Tuning a minibinder against a bacterial efflux activator

The target is a transcriptional activator of a multidrug-efflux transporter from Paucilactobacillus wasatchensis, or possibly one domain of it. The binding site is mostly helical and mixes aromatic, aliphatic and charged side chains.

Target sequence: MSDIEKFEAFKKQSIQSNEKKFGTEIKQLYDQDIVKQANQRWQEMTQEEYRKMQSLEQELFMSLKGLLNEPTVPSAKAEQVFHLHQAWLTNAWGTYNPQAHLGLVEMYVNDDRFTKYYDDRVSPGATLLLNKVIHYYIK

The starting binder, 71 residues long: MNDFFSIADVAFYRKYKILFFISFEKLIEKGISPEEALKYLRILLFPKISEEYSEKEREEIREKVFKIIRQ

All structures and binding outcomes here are computed rather than measured. Each trial makes substitutions in the running best binder and is compared with it.

1. Q: Is the binder predicted to bind better or worse after Phe12Tyr + Tyr16Arg? A: Better, and this becomes the running best. In the binder's first helix, Tyr12 keeps the phenylalanine's packing and adds hydrogen bonds to target Glu25 and Arg113. Arg16 gives up target Met107 but hydrogen-bonds to Tyr30 and forms a salt bridge with Asp111, despite the like charge of Arg113 nearby. Either substitution could be helping by engaging polar neighbours.

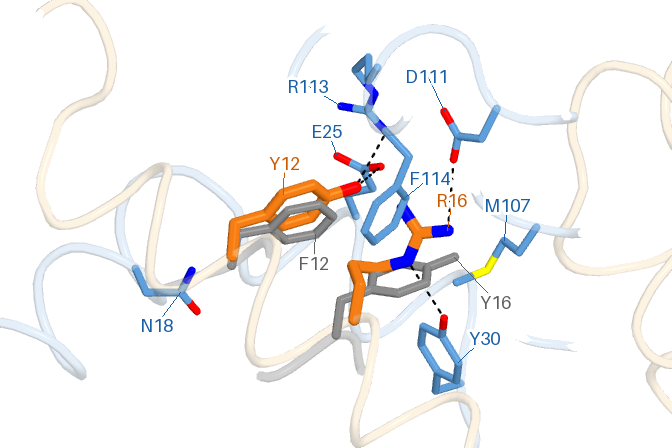
Phe12Tyr + Tyr16Arg near target Glu25, Tyr30, Asp111 and Arg113, with old side chains gray, new ones orange and target residues blue. Only one of the repeated predictions is pictured each time, with dashes for its possible hydrogen bonds; the discussion ignores those that don't recur across predictions.

2. Q: Does Ala11Met + Lys17Leu improve predicted recognition of the target? A: Yes, and both are carried forward. Met11 extends the alanine's contact with target Asn18 to Ser14, Ile15 and Trp42. Leu17 loses the lysine's links to target Glu57 and Tyr118 but packs among Trp88, Leu89, Trp93 and Leu104, a greasy pocket that may prefer an uncharged occupant. Binder Arg16 loses its new salt bridge.

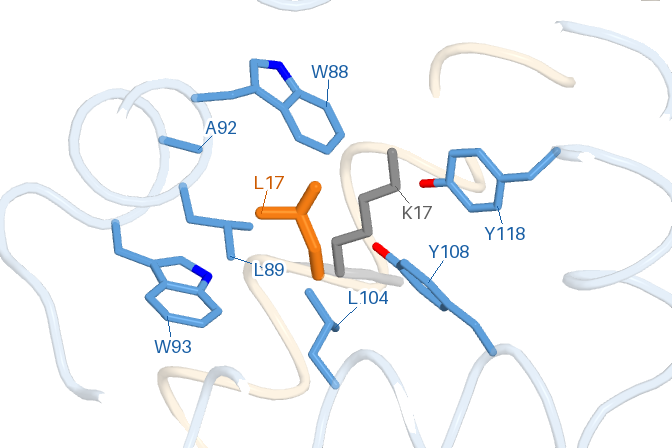
Lys17Leu among target Trp88, Leu89, Trp93 and Leu104.

3. Q: What would you expect from Phe21Met + Phe46His? A: Weaker predicted binding. Met21, in the first helix, retains target Trp93 and Ala100 but loses Thr95. The loop residue His46 keeps the phenylalanine's neighbours and adds a hydrogen bond to the backbone of target Met107. That bond may not repay the loss of broad hydrophobic rings.

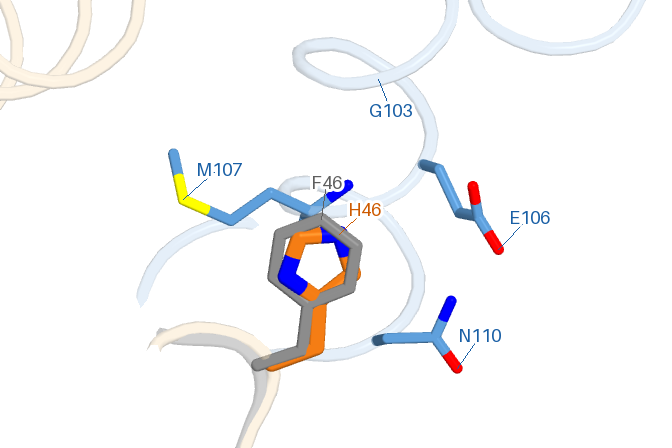
Phe46His beside target Glu106, Met107 and Asn110.

4. Q: How does Ile18Leu + Lys48Glu affect the computed favourability of binding? A: It drops sharply. Leu18 keeps target Ala38 and adds Arg41. In the third helix, Lys48 had a backbone hydrogen bond with target Asn110 and a salt bridge with Asp112; glutamate loses both. Putting negative charge near that aspartate is a plausible cause.

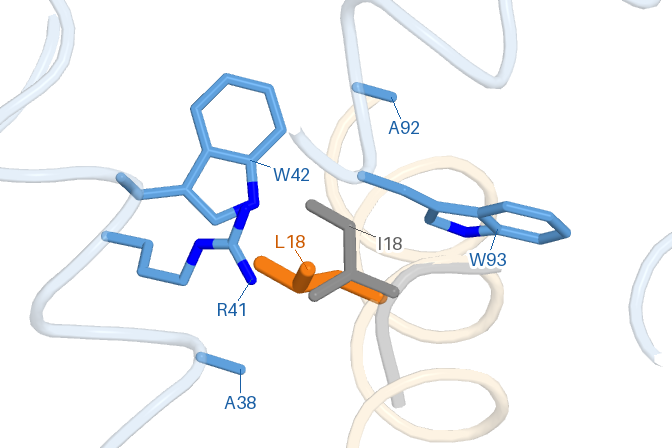
Ile18Leu near target Ala38, Arg41 and Trp42.

5. Q: What is the modelled binding outcome of Ile18Phe + Leu38Phe? A: Severely impaired binding. Phe18 reaches beyond target Ala38 to Arg41, Trp42 and Trp93, while Phe38, in the second helix, turns a glancing contact into packing on target Gln99, Ala100 and Gly103. The bulk may displace neighbours, since binder Leu17 loses its backbone hydrogen bond to target Trp93 and binder Phe20 leaves target Leu104.

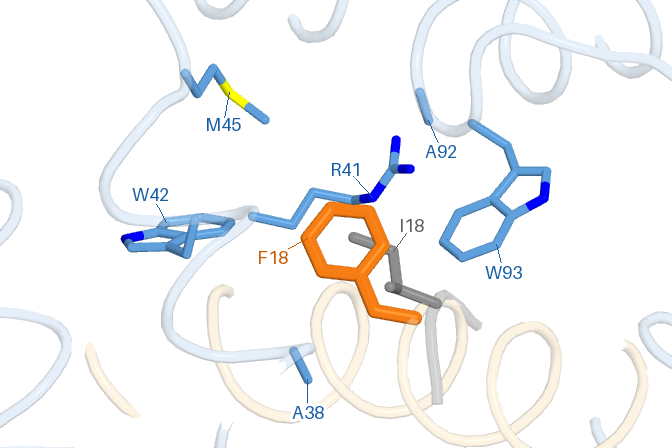
Ile18Phe among target Ala38, Arg41, Trp42 and Trp93.

6. Q: Should I expect Ala8Pro + Ile49Leu to boost binding? A: No, a decline is predicted. Ala8 packed on target Ser17 and made a backbone hydrogen bond to Asn18. Proline loses both and, lacking an amide hydrogen, may disturb the first helix. Leu49 meets target Asn110 just as isoleucine did.

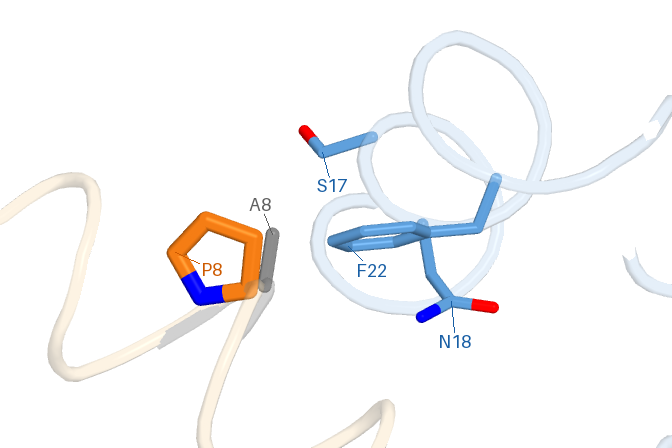
Ala8Pro near target Ser17, Asn18 and Phe22.

7. Q: Would the binder be predicted to bind better or worse after Ala8Leu + Leu45Gln? A: Worse. Leu8 touches more of the target, including Lys21, but also loses the backbone bond to Asn18, suggesting that alanine fits this spot more comfortably. In the second helix, polar Gln45 keeps target Tyr30 but gives up the leucine's hydrophobic contact with Leu29.

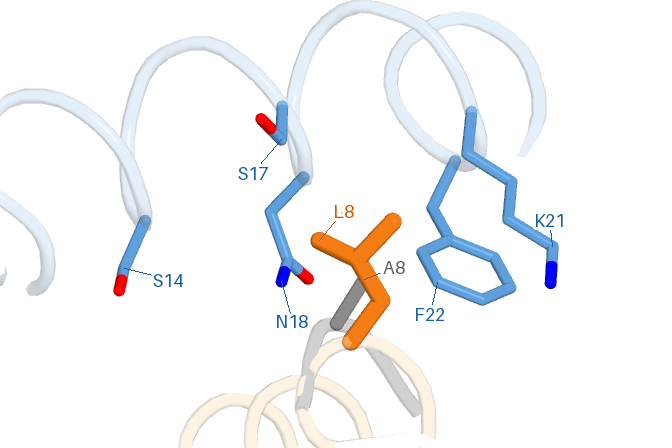
Ala8Leu beside target Ser17, Asn18 and Lys21.

8. Q: Does Ile18Lys + Phe24Leu improve modelled recognition? A: No, it worsens greatly. Lys18 leaves target Ala38 for Trp93, while Leu24 keeps the phenylalanine's contact with target Ala100. Every replacement of Ile18 so far has fared badly, hinting that its compact, branched shape matters, though each came with another substitution.

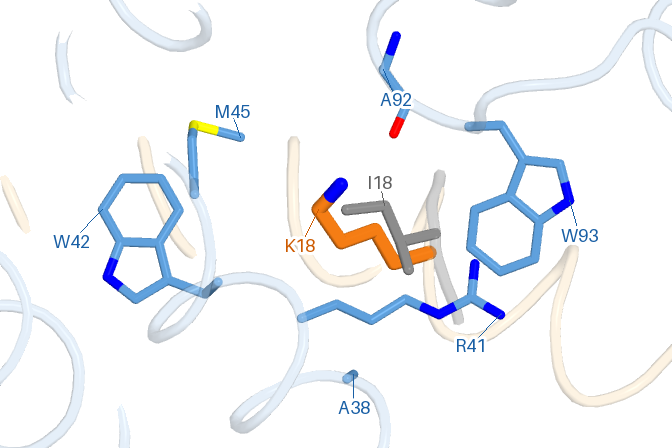
Ile18Lys near target Ala38, Arg41 and Trp93.

9. Q: What would you expect if Leu44Asp + Leu45Glu were applied? A: Much weaker binding, in the prediction. Position 44 only grazes target Leu29, before and after. Glu45 gains a hydrogen bond to target Tyr30 but, like glutamine earlier, loses Leu29. Adjacent acids probably suit this hydrophobic patch poorly, and may also unsettle the binder's second helix.

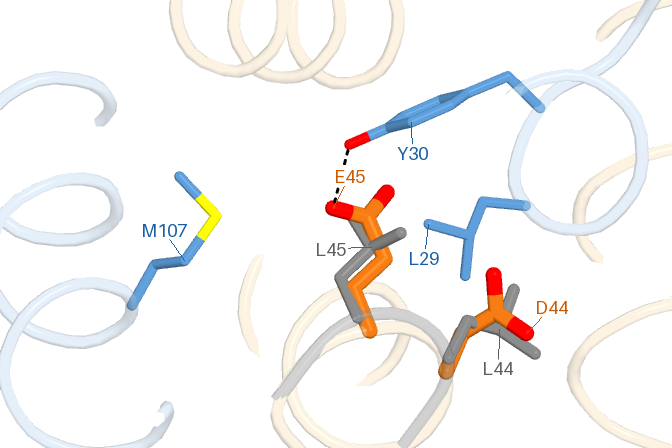
Leu44Asp + Leu45Glu by target Leu29, Tyr30 and Met107.

10. Q: How is the predicted favourability of binding affected by Phe4Lys + Lys26Val? A: It goes down. In the opening loop, Phe4 only brushed target Asp120, and lysine finds no lasting partner. Val26 rests on target Ile34 as lysine did. These small local changes do not readily explain the result.

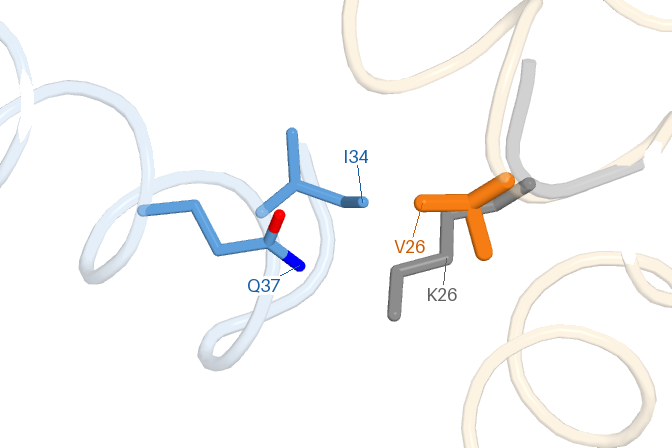
Lys26Val next to target Ile34 and Gln37.

11. Q: How would you characterise computed binding after Asp9Glu + Lys48Asn? A: Impaired. Glu9 preserves the salt bridge with target Lys21 and adds packing on Phe22. Asn48 retains the backbone bond with target Asn110, but its link to Asp112 becomes a neutral hydrogen bond. The missing positive charge may be the cost.

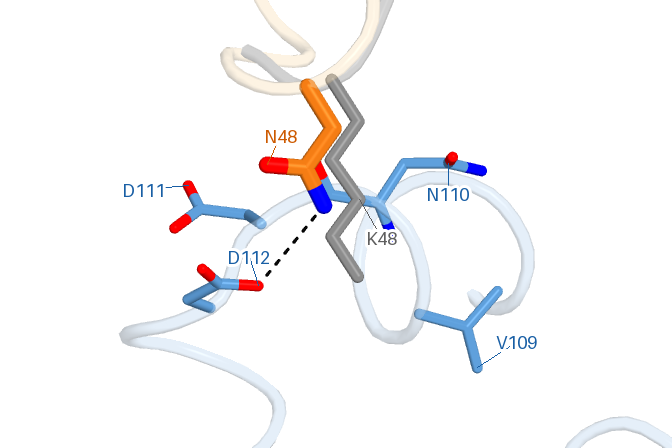
Lys48Asn beside target Asn110, Asp111 and Asp112.

12. Q: Should I expect a boost from Leu17Ala + Ile22Leu? A: Yes, one is predicted, and this becomes the running best. Ala17 gives up side-chain packing on target Leu89 and Trp93 but keeps Trp88, Leu104 and the backbone bond to Trp93. Leu22 stays on target Ile34, Gln37 and Ala38, dropping Arg41. Lost contacts do not explain a gain, but the first helix may sit more easily with less bulk at position 17.

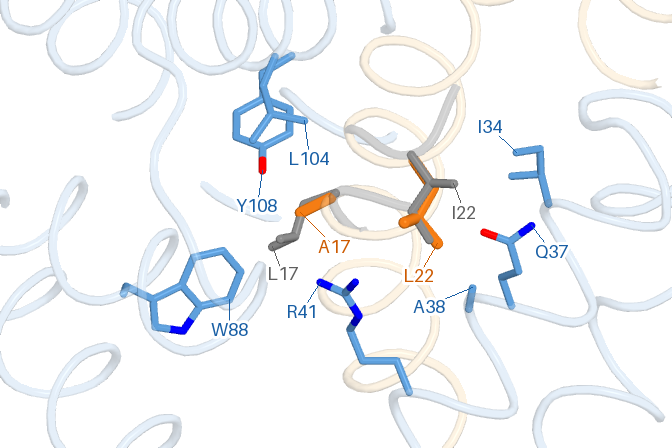
Leu17Ala + Ile22Leu with target Ile34, Gln37, Ala38, Trp88 and Leu104.

13. Q: Is binding predicted to be better or worse after Asp9Trp + Pro47Met? A: Far worse. Asp9 had paired with target Lys21, and Pro47, starting the third helix, had packed on target Asp111. The variant cannot be placed reliably on the target, so its contacts are unknown. Losing either the charge pair or the proline's rigidity could be responsible.

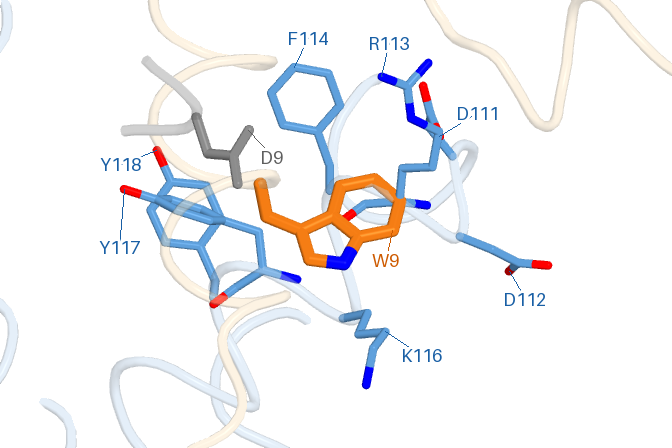
Asp9Trp laid onto the earlier design's pose, with target Arg113, Phe114, Lys116 and Tyr117.

14. Q: Does Lys48Val + Phe66His confer better predicted recognition? A: No, recognition worsens. Val48 still touches target Asn110 but loses the backbone bond and the salt bridge to Asp112, again pointing to the value of lysine. In the fourth helix, His66 keeps target Asp31 but loses the phenylalanine's packing on Tyr30.

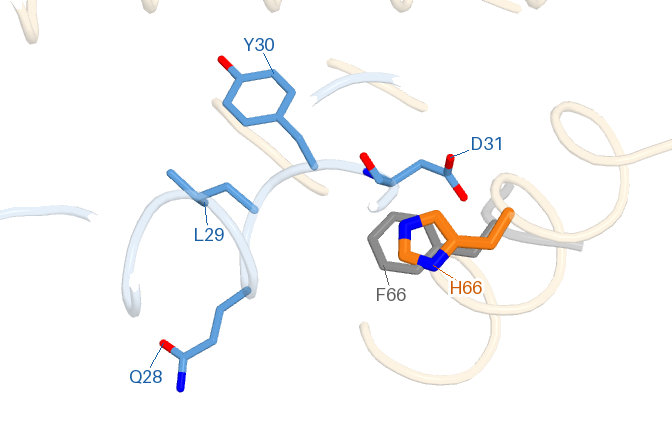
Phe66His near target Tyr30 and Asp31.

15. Q: What would you expect from Asn2Gln + Met11Ala? A: Roughly unchanged predicted binding, so the running best stays. Gln2 loses the asparagine's contact with target Arg121, and Ala11 only skims the surface that methionine covered around target Ser14, Asn18 and Trp42. Met11 appears dispensable here, suggesting that Lys17Leu mattered more in trial 2.

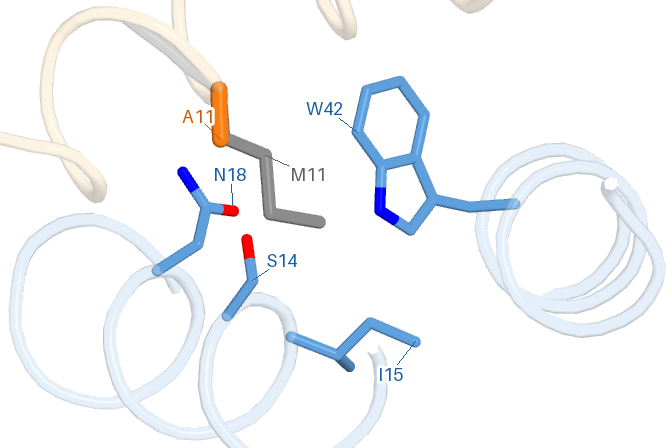
Met11Ala by target Ser14, Ile15, Asn18 and Trp42.

16. Q: What does Phe20Ile + Arg42Glu do to the computed favourability of binding? A: It goes down. Ile20 keeps target Leu104 and gains Met107 but leaves Ala100 and Gly103, small residues that make room for a flat ring. In the second helix, Glu42 loses the arginine's salt bridge with target Glu106 and may be repelled by it.

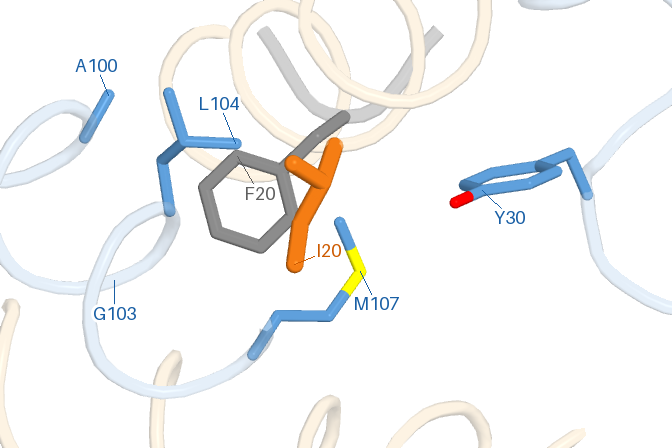
Phe20Ile near target Ala100, Gly103, Leu104 and Met107.

The overall best design comes from trial 12. It differs from the start by Ala11Met + Phe12Tyr + Tyr16Arg + Lys17Ala + Ile22Leu and is predicted to bind far better, with a confidently modelled interface.

Final sequence: MNDFFSIADVMYYRKRAILFFLSFEKLIEKGISPEEALKYLRILLFPKISEEYSEKEREEIREKVFKIIRQ

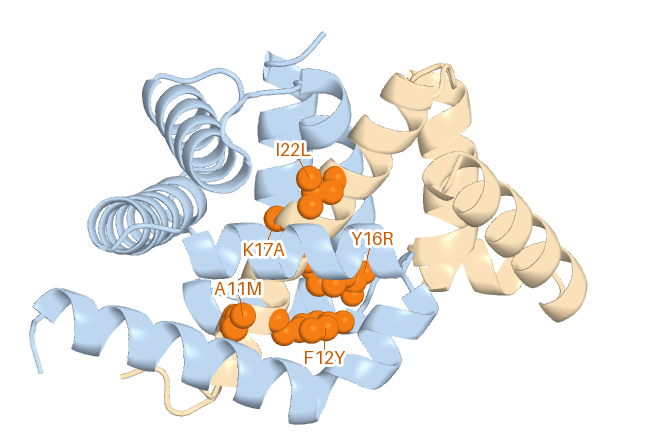
The final complex, with the target pale blue, the binder pale orange and side chains that differ from the start as orange spheres.

So what does this target want? Substitutions came in pairs, so preferences at single positions are inferences. The predictions favor a first helix with Tyr12 and Arg16 hydrogen-bonding to target Glu25 and Tyr30, and a small, uncharged residue at 17 against target Trp88 and Leu104. Hydrophobic packing continues with binder Ile18, Leu19 and Leu22 around target Ala38, Phe20 over target Gly103, and Phe21 on target Trp93. Binder Arg14 and Lys15, never varied, anchor to target Glu57 and to Asn18 and Asn39 respectively.

Around that core, the predictions favor complementary charges: binder Asp9 for target Lys21, Arg42 for target Glu106, and Lys48 for target Asp112. They also favor keeping binder Leu45 and Phe66 against target Tyr30, while position 11 accepts alanine or methionine. The predictions argue against reversing those charges, making position 45 polar, replacing Ala8 or Ile18, and counting on a larger side chain with more contacts to improve predicted binding.